# A minibinder on a gp53-like domain

The surface covered by this binder belonged to a gp53-like domain-containing protein from the Citrobacter freundii complex. It combined exposed aromatic and aliphatic side chains, a proline-containing loop and a polar edge where backbone groups were available for hydrogen bonding. The binder was an 84-residue helical miniprotein.

Target sequence: MSKWTSLKADYGWRLTPDGFLEQWGRGNYGNGDGDFVIPFPNRCVFVLISSDPNDTSYAEISQAFPISNSKFRVGCATAEGNNVNPANLTCNWYAKGW

Starting binder sequence: MSMLKKIIKAIVENIEDIYDDNVVILVKSFINKIDEEGVDELSDEIKSKLREILEEVNNAKSFSSERIESIKIRLKEILEEYLQ

Structure prediction before any mutation:
């Protein structure tokens, strides 16, 4: 059983004592698919995602969900006035599964 | 099956579908974790082969598709040796 240690980077994963696998990452995401840091052995339960805006004068929208053991699907957009437009955004994500 | 073995099996089964940029992330995150945790399940020979891939990744100036494919193939072969 590993001790509580991790690589200090914009991405990582760890096993918890009860057998779950947690993962996180940071990158530029548009509308498409991203990779988990490592594949889940069984499945991912959920993905949480948020964006880091360069400017707070408009809304940034990001959403994600797992589509396989190794990938999640991402949707990213900006909203300003009456328009919601697809965008590439710098996002942070967290995922849990086993 | 140990949790390490399950993770290794998942890597082998999914490596061909992983985007090039994430191969570098996978190599760094997985191999550094094995080094930090002193994993007894892997032989010194396997650990040494993994470290060679990690050093290549850390020292490379760029990652062509050909280099990434070579890393995928070698990583898969090493991990398959453990799974036998």
């Amino acid at each position: 059983m590993s001790k509580w240690t991790s690589l200090k980077a914009d991405y990582g994963w760890r096993l918890t004592p009860d057998g779950f696998l947690e993962q996180w990452g940071r990158g530029n995401y548009g509308n498409g698919d991203g990779d988990f840091v490592i594949p889940f052995p069984n499945r991912c339960v959920f993905v949480l995602i948020s964006s880091d805006p360069n400017d707070t004068s408009y809304a940034e929208i990001s959403q994600a969900f797992p589509i396989s053991n190794s990938k999640f699907r991402v949707g990213c957009a900006t909203a300003e006035g009456n328009n919601v437009n697809p965008a590439n955004l710098t996002c942070n994500w967290y995922a849990k599964g086993w | 099956m140990s949790m390490l073995k399950k993770i290794i099996k998942a890597i082998v089964e999914n490596i061909e579908d992983i985007y090039d940029d994430n191969v570098v992330i996978l190599v760094k995150s997985f191999i550094n974790k094995i080094d930090e945790e002193g994993v007894d399940e892997l032989s010194d020979e396997i650990k040494s082969k993994l470290r060679e891939i990690l050093e290549e990744v850390n020292n490379a100036k760029s990652f062509s598709s050909e280099r990434i494919e070579s890393i995928k193939i070698r990583l898969k072969e090493i991990l398959e040796e453990y799974l036998q």

Nothing described here was made or assayed; all structures and binding effects were computed.

At the start, binder helix 1 lay against target W13, L15, P39 and P41. Its far end and the following loop reached target D35, S70 and K71, and helix 2 ran back across target V37, Y11 and W13. Each design was built on the best one so far, called the baseline, and compared with it. Substitutions always refer to the binder.

## The two helical faces

The first design made A10→N in helix 1, where the alanine had rested against target P39. The substitution was predicted to be strongly affinity-reducing. No reliable bound arrangement emerged. Alanine lets a helix approach a proline ring closely, and the larger, polar asparagine probably did not fit that space.

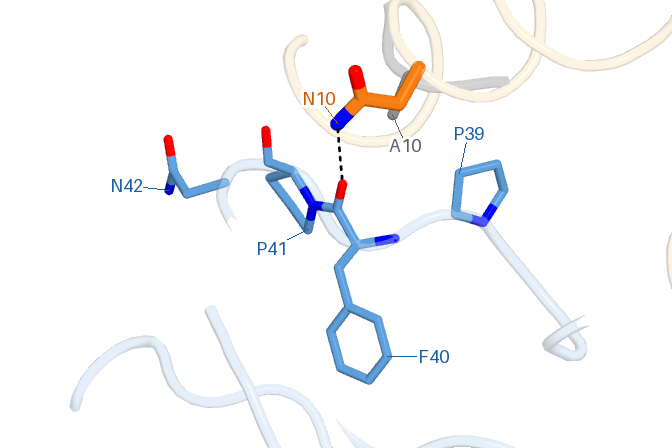
A10→N beside target P39, F40 and P41, with the old side chain gray, the new one orange and target residues blue, as in all close-ups. Each close-up shows one of several predicted models, with close polar atoms joined by dashes; the text counts only contacts that most of the models share.

K28→M changed a helix 2 lysine that only grazed target L7 and Y11. The modelled interface was plausibly less stable. Methionine merely brushed target Y11, while contacts shifted elsewhere: binder I7 left target W13 and binder Y19 left target K71, although some hydrogen bonds were gained. The local contacts did not explain the decline.

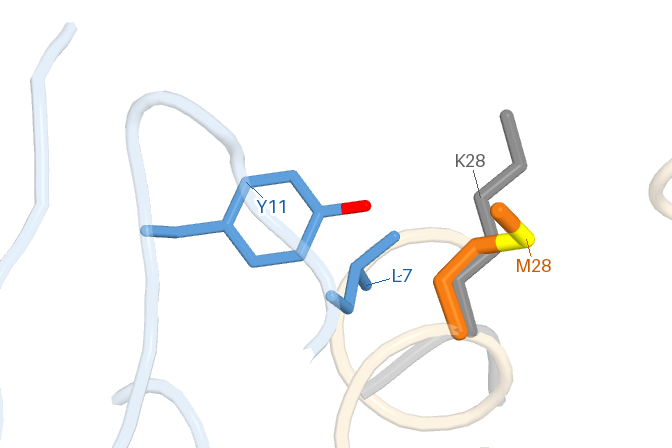
K28→M with target L7 and Y11.

I7→K replaced a helix 1 isoleucine nestled against target W13 and L15. It likely made a much looser binder, as the prediction no longer settled on a complex. Burying a charged amine among nonpolar groups is costly, and lysine probably also lacked the shape that filled this site.

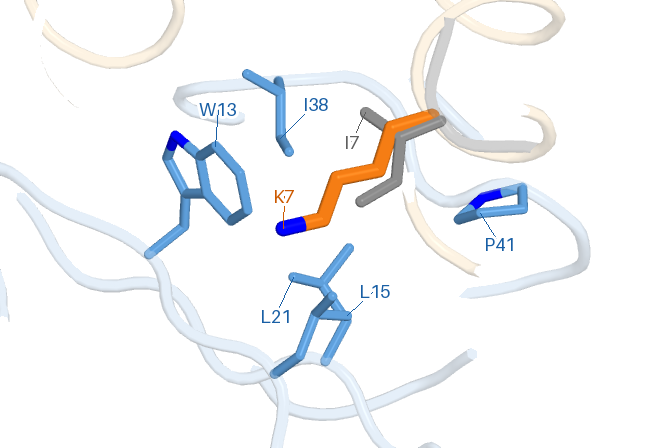
I7→K, overlaid on the baseline pose, near target W13, L15, I38 and P41.

The next design paired I11→T with D17→N. Binder I11 had touched target P39, and D17 had a backbone hydrogen bond with target K71. The pair seemed to hurt predicted binding badly, leaving the binder's placement uncertain. Threonine offered less nonpolar surface and asparagine removed a negative charge near a lysine, but either could have been responsible.

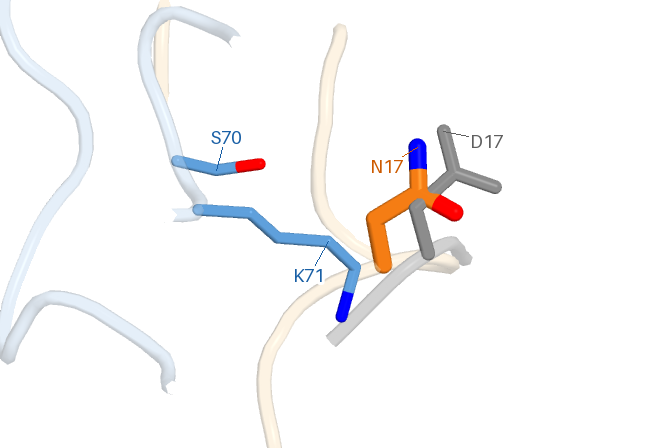
D17→N next to target S70 and K71.

I7→V, A10→R and L26→Y came together. Binder I7 had contacted target W13 and L15, A10 had contacted target P39, and L26 in helix 2 had skimmed target V37, I38 and P39. Their introduction severely impaired predicted binding, and no dependable complex resulted. Crowding by arginine would agree with the asparagine result at position 10, though it was not isolated here.

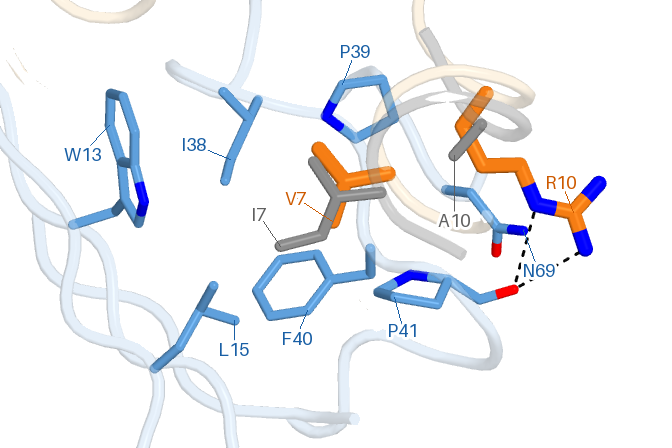
A10→R and I7→V among target W13, L15, I38, P39 and P41.

## The tyrosine patch and the tryptophan face

I25→V shortened a helix 2 side chain lying on target Y11 and V37. It was predicted to be roughly affinity-neutral. Valine kept both contacts, and binder E36 picked up one with target T5. The extra carbon of isoleucine apparently mattered little, and the starting sequence remained the baseline.

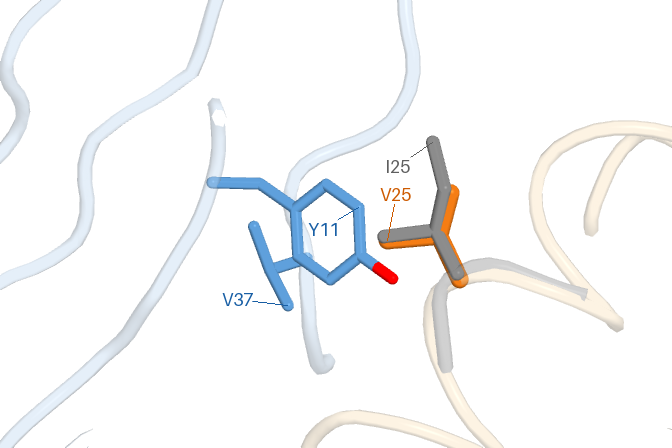
I25→V against target Y11 and V37.

The following design combined L4→F with I25→E. Binder L4, in helix 1, had made no persistent target contact, while I25 had covered target Y11 and V37. The computed interface was plausibly more stable, and both substitutions entered the baseline. F4 now lay against target W4, whereas E25 had no lasting partner. Binder I7 gained target P41, and binder N22 gained a hydrogen bond to target D35, although bonds to the backbone of target F36 and T5 were lost. The new aromatic contact may have outweighed the loss at position 25, but neither substitution was tried alone.

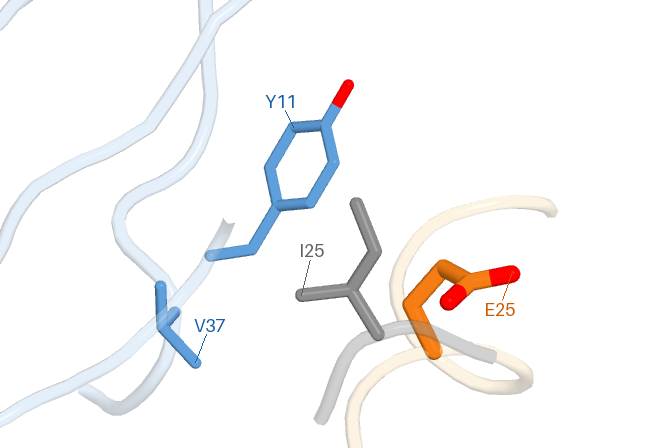
I25→E with target Y11 and V37.

I7→T altered an isoleucine that, in the new baseline, sat among target W4, I38 and P41. It likely loosened binding greatly, with no convincing docked structure. Threonine kept the branching but was smaller and more polar. Taken with the lysine result, this suggested that the site needed a full-sized nonpolar side chain.

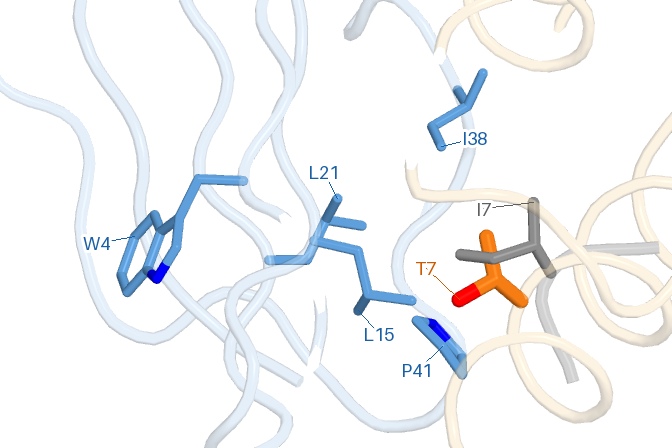
I7→T surrounded by target W4, L15, I38 and P41.

M3→F, A10→L and E37→T were made at once. Binder M3, in helix 1, had touched target L15 and G19, A10 had touched target P39 and P41, and E37 in helix 2 had touched target K3. The set seemed to hurt greatly in the prediction, which could not place the binder reliably. Leucine, like the earlier replacements for A10, added bulk, but the other substitutions could have contributed.

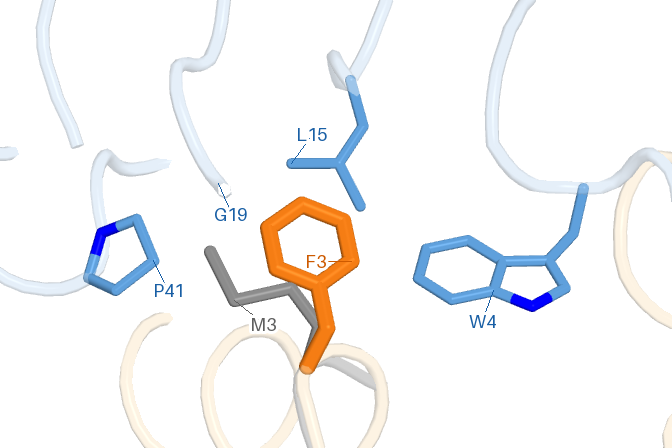
M3→F, superimposed on the baseline pose, near target W4, L15, G19 and P41.

## Around the target's N-terminus and prolines

E37→Q removed the charge from the glutamate lying against target K3. On its own, it impaired predicted binding. Glutamine still touched target K3, so the likely loss was electrostatic attraction to that lysine, although no salt bridge had been identified.

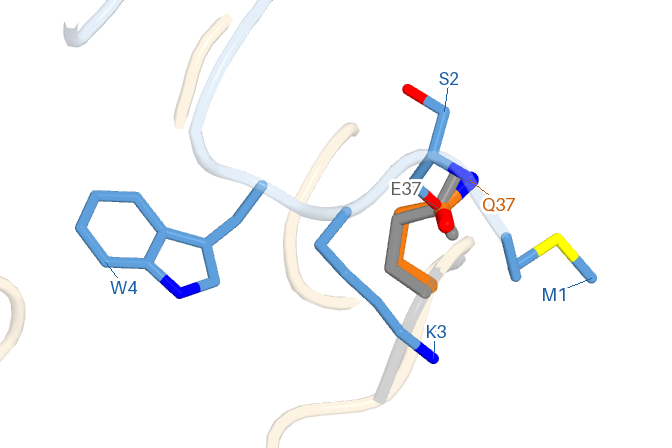
E37→Q beside target S2, K3 and W4.

The next design carried M3→T, F30→V and I34→V. Binder M3 had met target L15 and G19; in helix 2, F30 had met target W4, W13 and I38, and I34 had met target W4. The combination was predicted to be strongly affinity-reducing, and the binding mode became undefined. Every replacement was smaller, so together they may have hollowed out the nonpolar face.

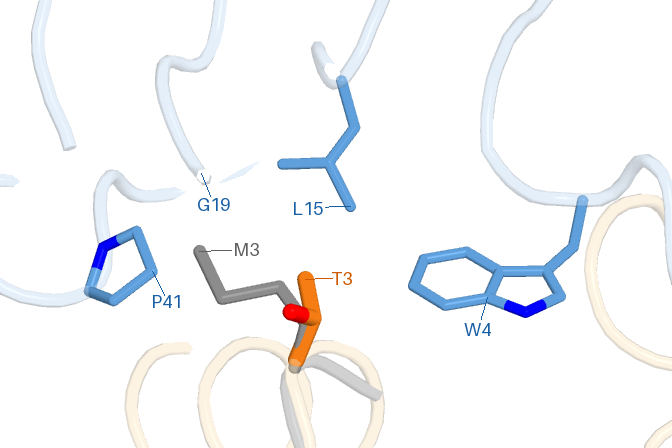
M3→T, placed on the baseline pose, with target W4, L15, G19 and P41.

K6→E reversed the charge of a helix 1 lysine resting on target P41. The modelled interface was plausibly far less stable, and no trustworthy complex was found. Lysine's long hydrocarbon stem can cover a proline ring, whereas glutamate brings its charge closer to the helix. That may have mattered, though the contact alone did not explain so large an effect.

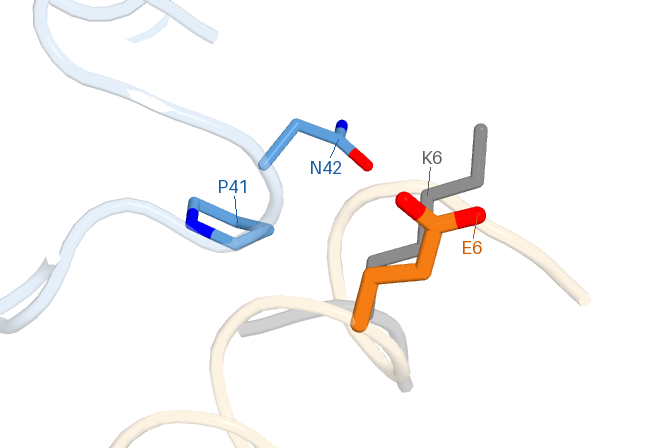
K6→E near target P41 and N42.

## The aspartate edge and the ends of helix 2

N22→D changed an early helix 2 residue that had touched and hydrogen-bonded to target D35. It likely made a looser binder. Aspartate stayed against target D35 but lost the hydrogen bond, putting like charges side by side. Repulsion probably outweighed new contacts from binder M3 to target W98 and binder I18 to target D35.

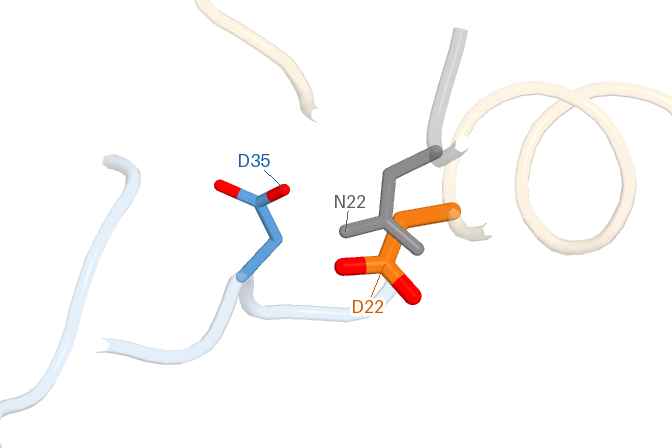
N22→D facing target D35.

F30→M was paired with E37→K. The phenylalanine had spanned target W4, W13 and I38, and the glutamate had adjoined target K3. The pair seemed to hurt predicted binding severely, yielding no credible bound structure. Losing the aromatic ring and putting a positive charge near target K3 were both possible causes.

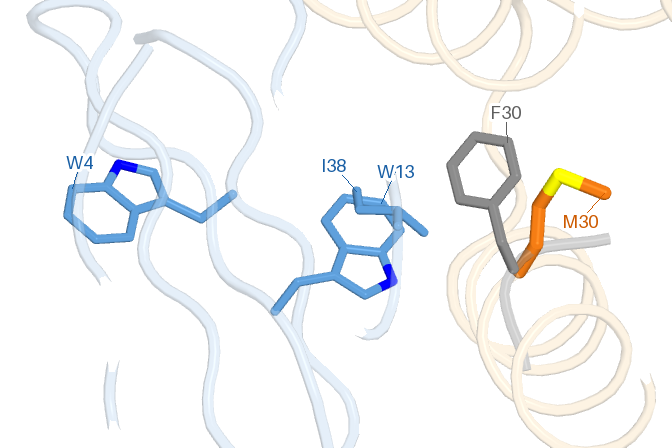
F30→M with target W4, W13 and I38.

D17→S, Y19→H and I34→G followed. Binder D17 had a backbone hydrogen bond with target K71, and I34 had touched target W4. The loop residue Y19 had lain on target D33, D35 and K71, with a backbone hydrogen bond to D35. Together the substitutions greatly impaired predicted binding, and the binder's position was unresolved. Glycine removes packing and tends to weaken helices, but its share could not be separated.

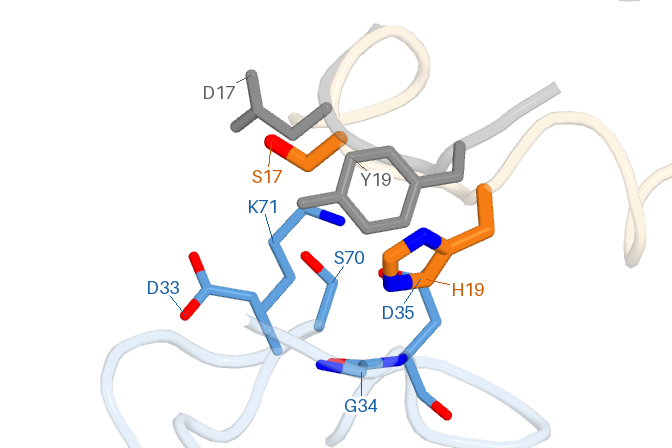
Y19→H and D17→S, overlaid on the baseline pose, near target D33, D35, S70 and K71.

E37→L put a nonpolar side chain in place of the glutamate beside target K3. It was predicted to be strongly affinity-reducing. Leucine found no stable partner, and binder I11 also lost target P39. Glutamine had lost the charge but kept the contact; leucine lost both, which may explain its larger penalty.

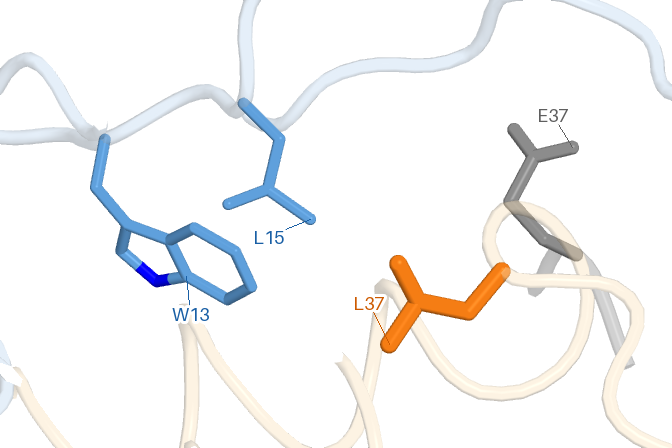
E37→L with target W13 and L15, the previous binder superimposed on the new pose.

N22→S shortened the asparagine that hydrogen-bonded to target D35. The computed interface was plausibly more stable, and S22 joined the baseline. Serine preserved both the packing and the hydrogen bond. Given the aspartate result, a neutral donor appeared to suit this site, although the contacts did not show why serine surpassed asparagine.

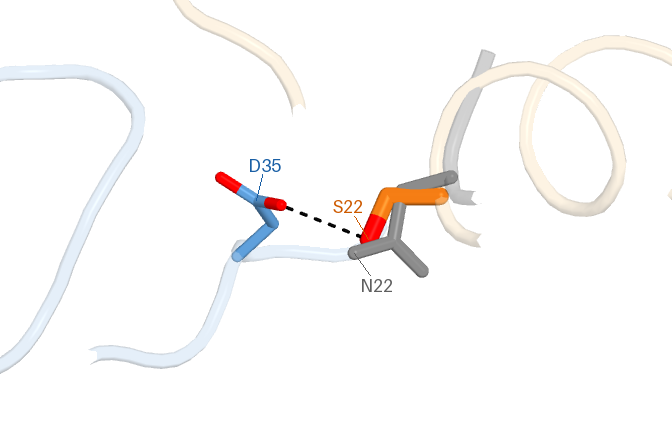
N22→S next to target D35.

## The connecting loop and the helices on either side

M3→I was combined with Y19→F. Binder M3 had reached target L15 and G19, while Y19 had covered target D33, D35 and K71 and bonded to D35 through the backbone. The pair likely made a much looser binder. F19 retained all of those interactions, and I3 kept target L15 but lost G19. Methionine's reach may have mattered, but this modest difference neither explained the size of the drop nor isolated its cause.

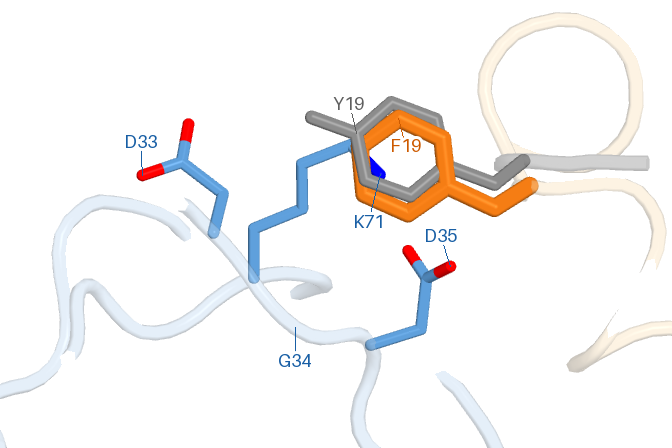
Y19→F alongside target D33, D35 and K71.

I18→Y, Y19→K and E25→I were introduced together. Binder I18, in the loop, had only brushed target D35, P39 and S70; Y19 had covered target D33, D35 and K71; and E25 had lacked a regular partner. The set seemed to help predicted binding, and all were kept. Y18 lay against target D35, F36 and S70 and hydrogen-bonded to the F36 backbone. K19 gave up the tyrosine's packing but kept the backbone bond to target D35 and added a bond to the backbone of target D33. I25 regained target Y11. Elsewhere, binder N14 bonded to target S70, and binder I34 left target W4. A better-anchored loop, a positive charge near aspartates and restored nonpolar contact could each have contributed.

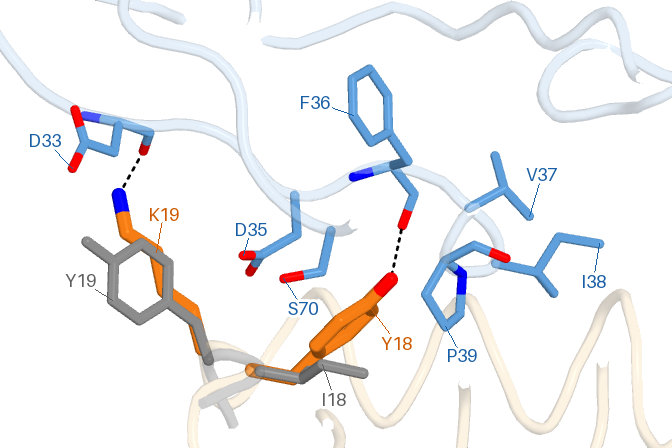
I18→Y and Y19→K with target D33, D35, F36 and S70.

## The whole interface

That last design was the best overall, with a confidently modelled interface and a far better predicted outcome than the start. It carried L4→F, I18→Y, Y19→K and N22→S, with position 25 back to isoleucine.

Final binder sequence: MSMFKKIIKAIVENIEDYKDDSVVILVKSFINKIDEEGVDELSDEIKSKLREILEEVNNAKSFSSERIESIKIRLKEILEEYLQ

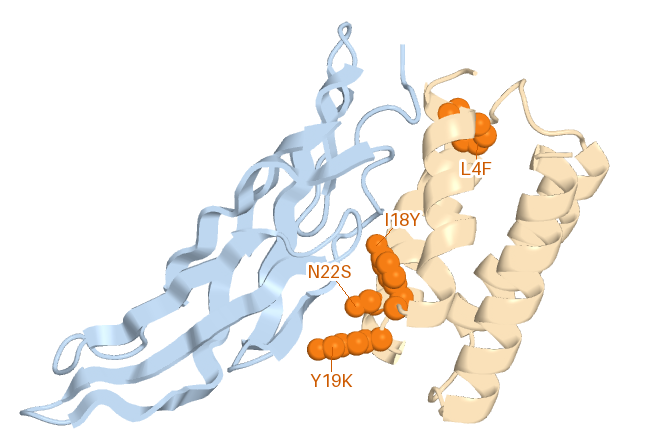
The final complex, with the target pale blue, the binder pale orange and side chains differing from the start shown as orange spheres.

## What this target wants

The predictions favored a closely fitted nonpolar centre. Binder position 7 needed a substantial hydrophobic side chain against target W4, I38 and P41, position 10 a small one against target P39, and position 6 did better with lysine than glutamate over target P41. Binder F4 and F30 supplied aromatic contact with target W4, supported by M3 on target L15 and I11 on target P39, though these positions were only changed in combinations. Position 25, by target Y11, accepted isoleucine or valine.

At the edges, the predictions favored glutamate at binder position 37 beside target K3 and a small neutral hydrogen-bond donor at 22 facing target D35. As part of a joint change, they also favored Y18 and K19 bonding to the target backbone from D33 to F36. They argued against polar residues at 7, added bulk at 10, a negative charge at 6 or 22, loss of the charge at 37, and shrinking several nonpolar contact residues at once.